Fitting a minibinder to a plant DC-UbP/UBTD2 domain

How does a binder hold on to a surface where small nonpolar side chains lie among charged ones? This site, on a DC-UbP/UBTD2 N-terminal domain-containing protein from green plants, was mostly helical, with alanines, a leucine and an isoleucine interspersed with acidic and basic residues. Covering nonpolar surface is generally favorable, but stripping water from a charge is costly unless a partner replaces it.

Target sequence: MGCAGSTPAKGDGNVKKIRKPKPWKHPQPITKSQLVQMREEFWDTAPHYGGRKEIWDALRAASEADLTLAQAIVDSAGVIVQNADLTICYDERGAKYELPKYVLSEPTNIIRDS

Starting 67-residue minibinder: DEEEEEEFEEFFNDDEKYELIIIIYKLKKQIKKIIKKYKNGSKEGKGIIYALEIILVKLYKKLLKLQ

Computed backbone of the complex, before any changes:
């Protein structure tokens, strides 16, 4: 992290309303099946990085829900949102939860399986 | 009793109740979807369902307080 002090920390910690991730492209086009596999691998391994299983399960549910439901899940689970797109959040004990964009939305260059 | 306060409160309560009812409906739908997706009984599915059911109970309690 070479950009020390450039981030207004106070603003980030006050995010209350989540938003959809910005459109993004994966470096290579990927299929829906590949995306699903990447997501399953992430959720299977993420609890090993720390945090609480209940929060990981809630975040996984939120990632699969529409925005309205995802907001309600996050609020009800006591998740503290740092990035509006949900890529960085914390629980009330201070544990950090980092979610890659590919678990939160599909890339614009996704290939449909058929 | 305080009809003026109730009228003003009811206006905001109706919006909050309506949103909450929609959220509860969506949550129940999501739980059903997860049950089907994880072939009933997977450990991952059970954990997610449990987390959502806890949230569902919280939302029902909130709805009851608004009524």
């Amino acid at each position: 992290m070479g950009c020390a002090g450039s981030t207004p920390a106070k603003g980030d910690g006050n995010v209350k309303k989540i938003r959809k991730p910005k459109p993004w492209k994966h470096p290579q086009p990927i299929t829906k099946s590949q995306l699903v596999q990447m997501r399953e691998e992430f959720w299977d391994t993420a609890p090993h990085y720390g945090g609480r299983k209940e929060i990981w399960d809630a975040l996984r549910a939120a990632s699969e829900a529409d925005l309205t439901l995802a907001q309600a899940i996050v609020d009800s689970a006591g998740v503290i949102v740092q990035n509006a797109d949900l890529t960085i959040c914390y629980d009330e004990r201070g544990a950090k939860y980092e979610l890659p964009k590919y678990v939160l939305s599909e890339p614009t260059n996704i290939i449909r399986d058929s | 009793d305080e009809e003026e306060e109730e009228e003003f409160e009811e206006f905001f309560n109706d919006d909050e109740k309506y949103e909450l009812i929609i959220i509860i409906y969506k949550l129940k739908k999501q739980i059903k979807k997860i049950i089907k997706k994880y072939k009933n009984g997977s450990k991952e599915g059970k954990g997610i369902i449990y987390a959502l059911e806890i949230i569902l109970v919280k939302l029902y309690k909130k709805l009851l307080k608004l009524q």

Every structure and binding effect described here was computed, not measured. Each variant was compared with the parent, the best design up to that point.

The first variant was I23D+K37R. On the binder's first helix, Ile23 rested against target Ala72 and Lys37 formed a salt bridge with target Glu64. Predicted affinity fell sharply, and the complex could not be modelled reliably. Arginine kept the positive charge, so the likelier culprit was aspartate on a nonpolar patch, though the pairing left that unproven.

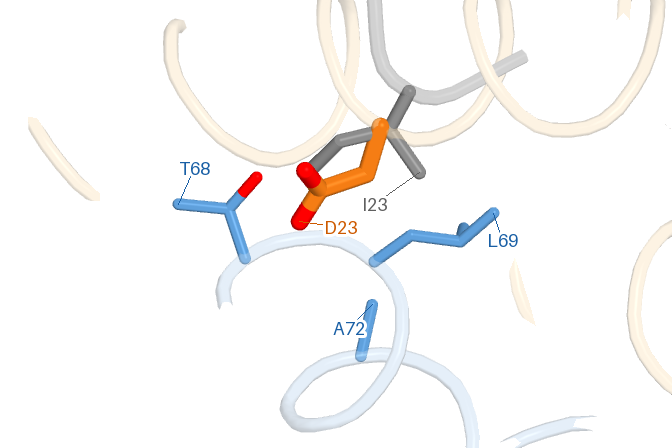
I23D beside target Thr68, Leu69 and Ala72, with the old side chain gray, the new one orange and target residues blue. Only one of the repeated predictions is pictured each time, with dashes for its possible hydrogen bonds; the discussion ignores those that don't recur across predictions.

Y38D+A51K changed binder Tyr38, which hydrogen-bonded to target Arg60, and second-helix Ala51, which touched target Asp57. The result was a steep fall in predicted affinity, with no dependable binding arrangement. Both new charges looked complementary on paper, but lysine may have been too long for the space, or aspartate a poor substitute for a ring.

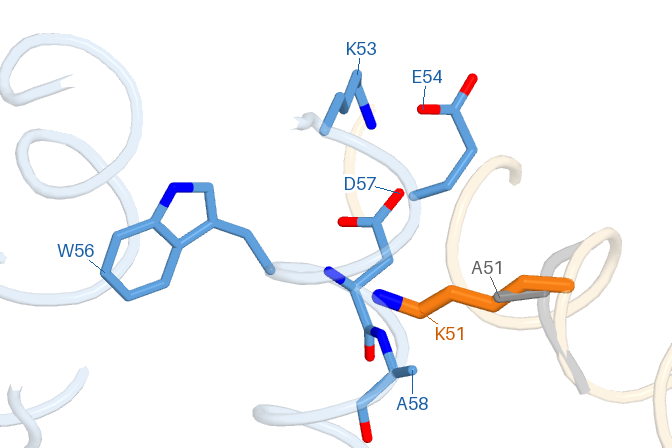
A51K, overlaid on the parent's pose, near target Glu54, Asp57 and Ala58.

Q30I replaced a first-helix glutamine that hydrogen-bonded to the backbone of target Glu64 and lay against Leu69. This mutation alone lowered predicted affinity greatly and left the binder's placement uncertain. Isoleucine cannot hydrogen-bond through its side chain and branches close to the backbone, so it probably lacked both the polar tip and the reach needed here.

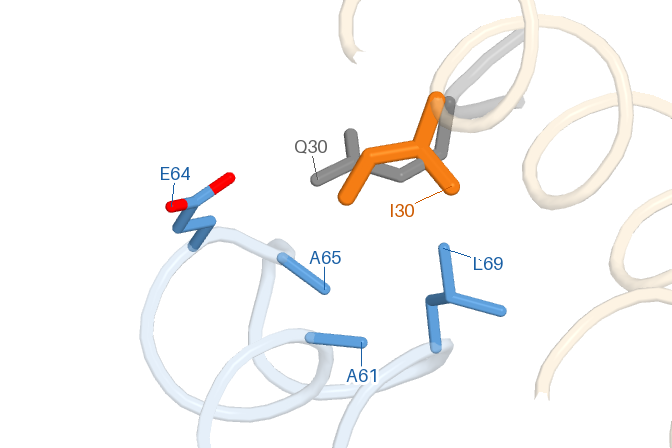
Q30I among target Ala61, Glu64, Ala65 and Leu69.

F12Y+D14N altered two residues early in the binder's first helix, neither in regular contact with the target. Predicted affinity held about level. The replacements also stayed clear of the interface, which presumably explained the indifference.

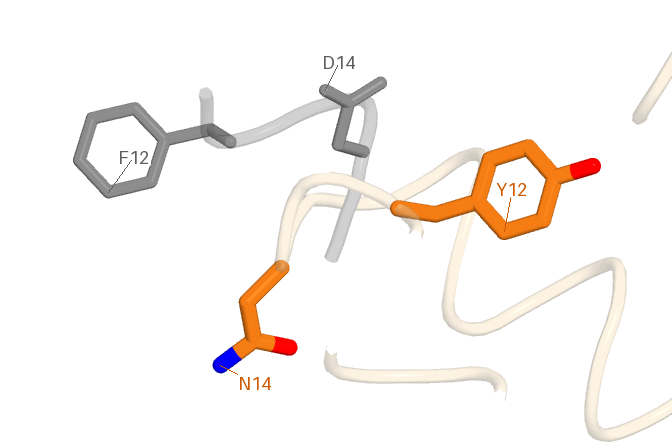
F12Y and D14N, with the old binder overlaid on the new pose and no target residue close enough to draw.

In K26M, the binder gave up a lysine that formed a salt bridge with target Asp66 and touched Leu69. There was little change in predicted affinity. Methionine leaned on target Thr68 instead, suggesting that the salt bridge was worth little or that the new contact made up for it.

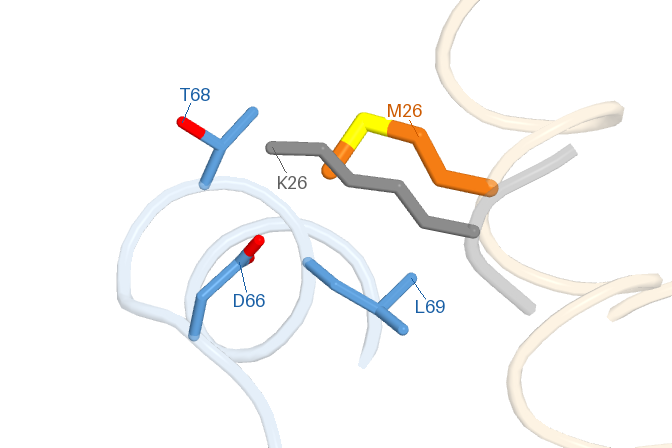
K26M near target Asp66, Thr68 and Leu69.

Y38F removed the binder hydroxyl at the position that hydrogen-bonded to target Arg60. Predicted affinity stayed much the same. Phe38 made no lasting target contact, while binder Gln30 gained a hydrogen bond to the backbone of target Ala61 and binder Ile48 lost touch with that alanine. The bond to Arg60 appeared dispensable.

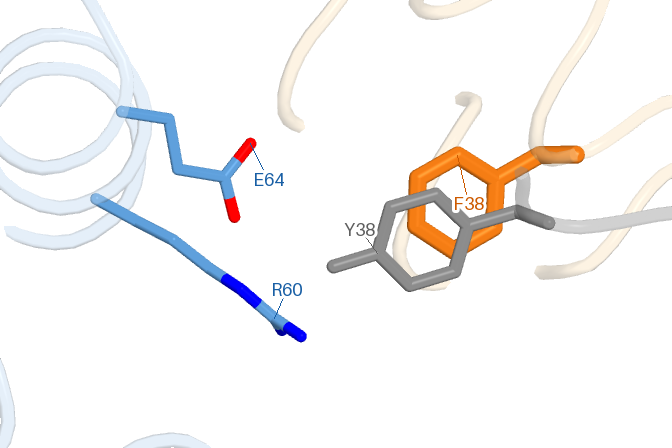
Y38F beside target Arg60 and Glu64.

A51G+I55W changed the binder's second helix, where Ala51 met target Asp57 and Ile55 sat against target Ile73 and Ser76. Predicted affinity plunged, and no trustworthy complex emerged. Glycine tends to destabilize helices and tryptophan may have been too bulky, so either could have been responsible.

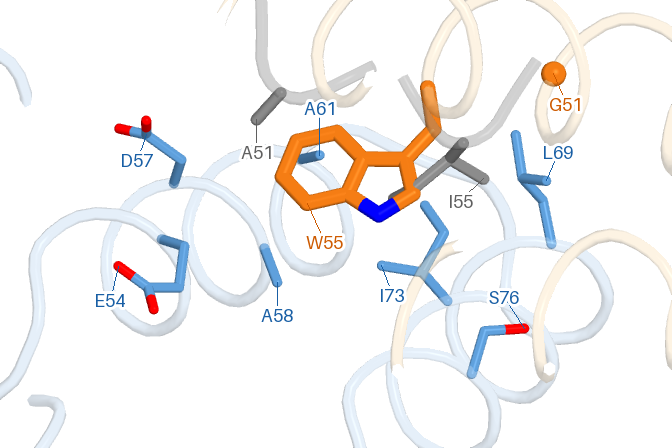
A51G and I55W facing target residues including Asp57, Ala58, Ile73 and Ser76.

K26H+I48W replaced binder Lys26, the partner of target Asp66 and Leu69, and second-helix Ile48, which lay across target Arg60 and Ala61. A large fall in predicted affinity followed, with the docking unresolved. Since position 26 had accepted methionine, crowding by tryptophan seemed the more plausible cause, although histidine was never tested alone.

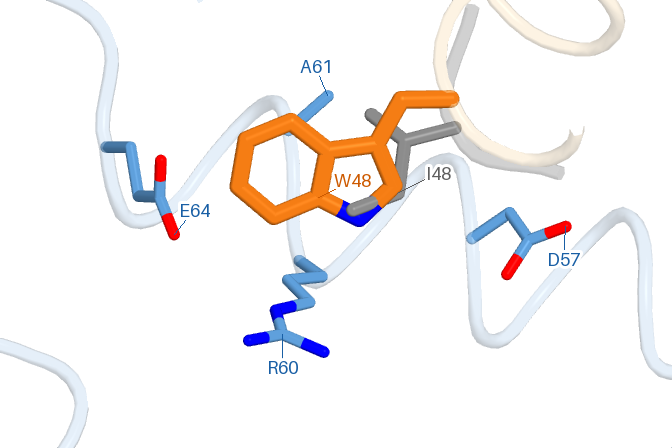
I48W near target Asp57, Arg60, Ala61 and Glu64.

A51T enlarged the binder alanine that touched target Asp57. Predicted affinity rose, and this variant became the parent. Thr51 reached target Ala58 as well as Asp57. Binder Ile48 exchanged its contact with target Ala61 for one with Asp57, and binder Gln30 gained a hydrogen bond to the Ala61 backbone. A modestly larger side chain probably filled space that alanine had left empty.

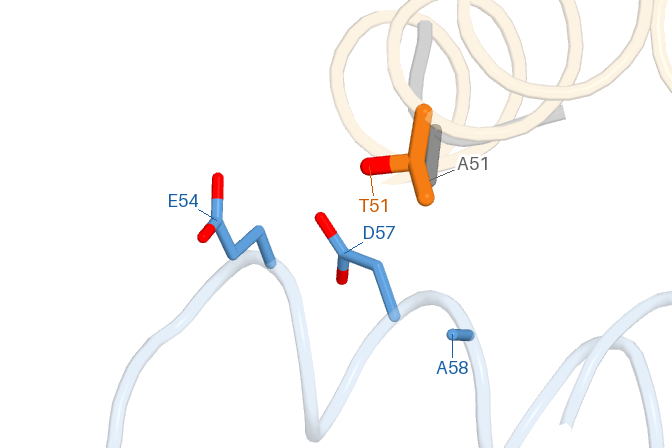
A51T beside target Glu54, Asp57 and Ala58.

Y38F+I48L came next. In the new parent, binder Tyr38 only grazed target Arg60, while Ile48 contacted Asp57 and Arg60. The pair raised predicted affinity, and both mutations were carried forward. Phe38 still just brushed Arg60, and Leu48 kept only the Asp57 contact. Binder Thr51 gained a hydrogen bond to Asp57 and Gln30 settled against target Ala61, though binder Leu52 lost target Ile73. Y38F had been neutral earlier, hinting that leucine's shape helped the helix seat, but I48L was not tested separately.

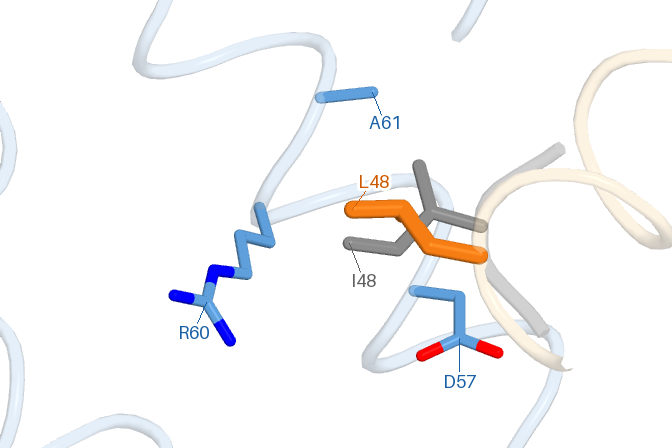
I48L near target Asp57, Arg60 and Ala61.

I23Y+I55L changed two binder isoleucines, Ile23 against target Thr68 and Ala72, and Ile55 against target Ile73 and Ser76. Predicted affinity fell a long way, leaving no credible pose. Tyrosine may have overfilled its place, or leucine's different branching may have spoiled a close fit.

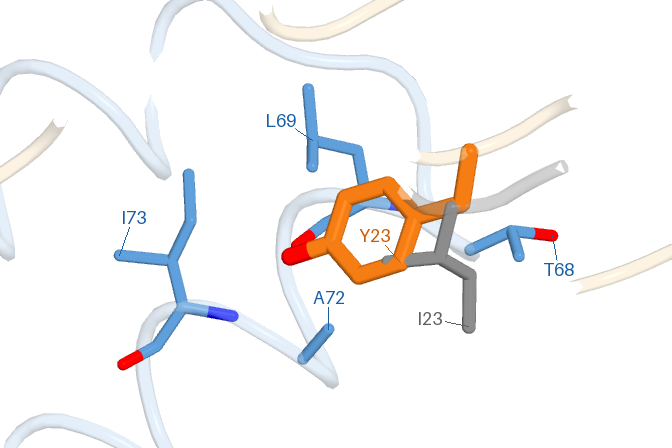
I23Y, overlaid on the parent's pose, near target Thr68, Leu69, Ala72 and Ile73.

K37E+L52N involved binder Lys37, by now paired with target Glu40 and close to the like-charged Arg60, and binder Leu52, which covered target Ala61. Down went predicted affinity, by a wide margin, and the model found no convincing complex. Glutamate could have been repelled by the target's acids, while asparagine put a polar group over nonpolar surface. The two effects could not be separated.

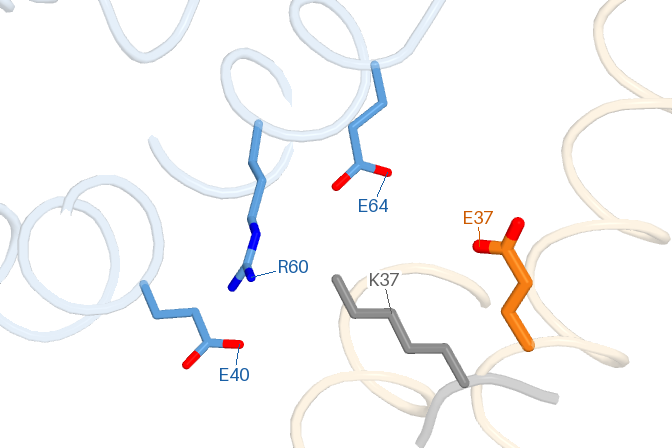
K37E among target Glu40, Arg60 and Glu64.

I34F+T51N replaced first-helix Ile34, which had no consistent target contact, and binder Thr51, which touched and hydrogen-bonded to target Asp57. With these mutations predicted affinity rose, making this the new parent. Phe34 reached target Ala61 and Glu64, while Asn51 kept the hydrogen bond to Asp57 and met Glu54. The ring probably covered unused surface and the amide suited its acidic neighbors, but neither could be credited alone.

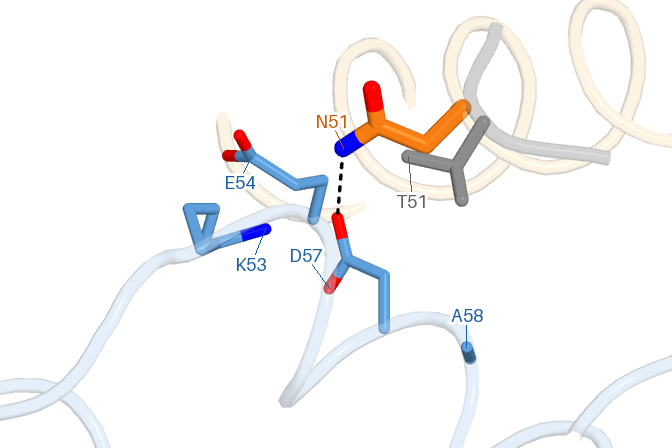
T51N near target Lys53, Glu54, Asp57 and Ala58.

K26E reversed the charge of the binder lysine that touched target Asp66 and Leu69 and formed a salt bridge with the former. Predicted affinity hardly moved. Glu26 lost the bridge and made only glancing contact with Leu69. Together with K26M, this suggested that the ion pair contributed little, perhaps because water competed for both charges.

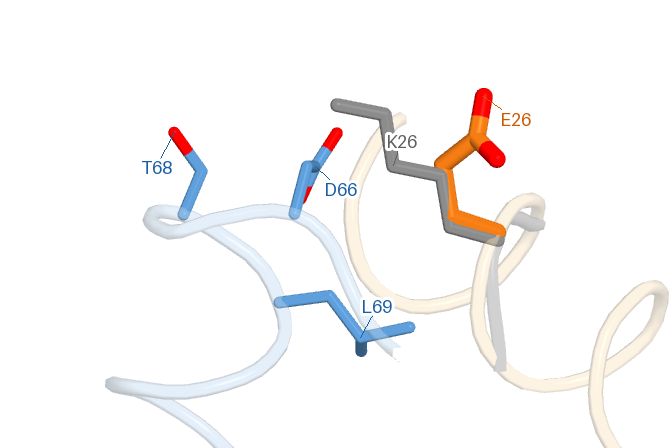
K26E beside target Asp66, Thr68 and Leu69.

L27F+L52P altered a leucine on each binder helix, Leu27 against target Leu69 and Leu52 against target Ala61. The variant suffered a severe fall in predicted affinity and could not be placed with any certainty. Proline disrupts a helix's backbone hydrogen bonding, making it the obvious suspect, though phenylalanine may also have crowded Leu69.

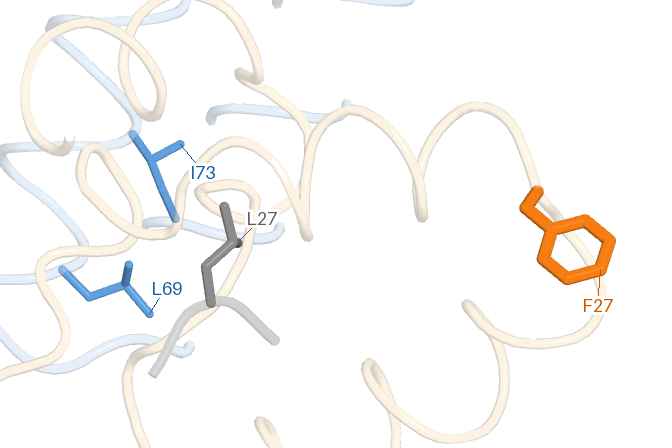
L27F, overlaid on the parent's pose, near target Leu69 and Ile73.

K37R changed only the binder lysine that paired with target Glu40 and sat near Arg60. Predicted affinity was essentially unchanged, so the parent stayed. Arg37 formed a salt bridge with target Glu64 instead and remained near Arg60. Either positive side chain apparently served, which strengthened the case against I23D in the first variant.

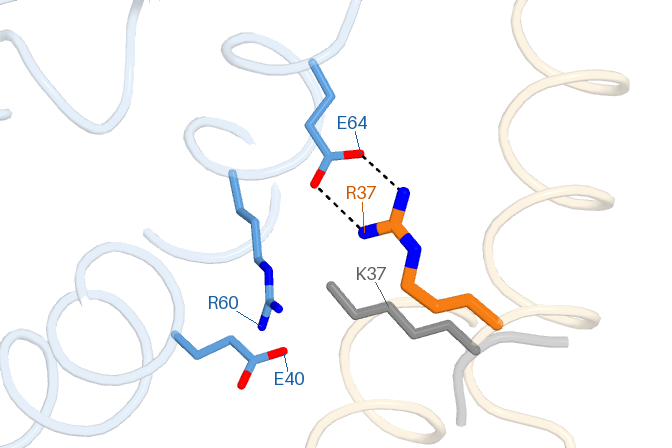
K37R among target Glu40, Arg60 and Glu64.

The best design overall was the I34F+T51N variant, which differed from the start by I34F+Y38F+I48L+A51N. Its predicted affinity was far higher than the starting design's, and its interface was modelled with confidence.

Final sequence: DEEEEEEFEEFFNDDEKYELIIIIYKLKKQIKKFIKKFKNGSKEGKGLIYNLEIILVKLYKKLLKLQ

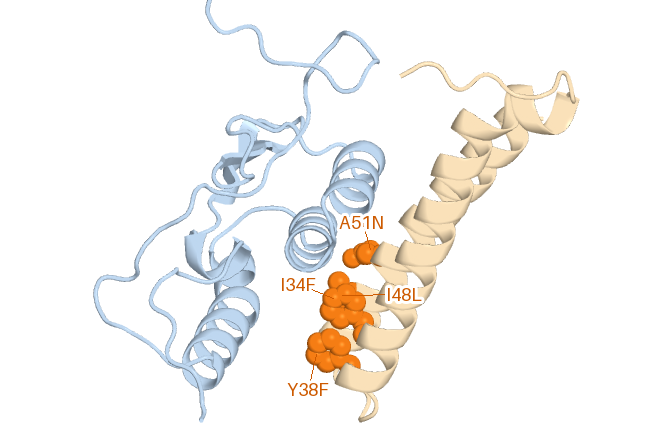
The final complex, with the target pale blue, the binder pale orange and side chains that differ from the start as orange spheres.

For this target, the predictions favored nonpolar side chains of moderate size over the nonpolar patch: binder Ile23 on target Thr68 and Ala72, Leu27 on Leu69, Leu52 on Ala61 and Ile55 on Ser76. They also favored glutamine at binder position 30, where it could hydrogen-bond to the target backbone. The best design added an aromatic ring at 34 over target Ala61 and Glu64, leucine at 48, and a compact hydrogen-bonding residue at 51 facing target Asp57. Binder Lys58 kept its bond to the backbone of target Ser76, but was never varied.

There was more latitude at binder position 26, which accepted lysine, methionine or glutamate, at 37, which took lysine or arginine, and at 38, which took tyrosine or phenylalanine. The predictions argued most directly against isoleucine at 30. Less certainly, since these mutations came in pairs, they discouraged large rings at 23, 27, 48 and 55, charged or polar groups at 23 and 52, acids at 37 and 38, lysine at 51, and glycine or proline within the second helix.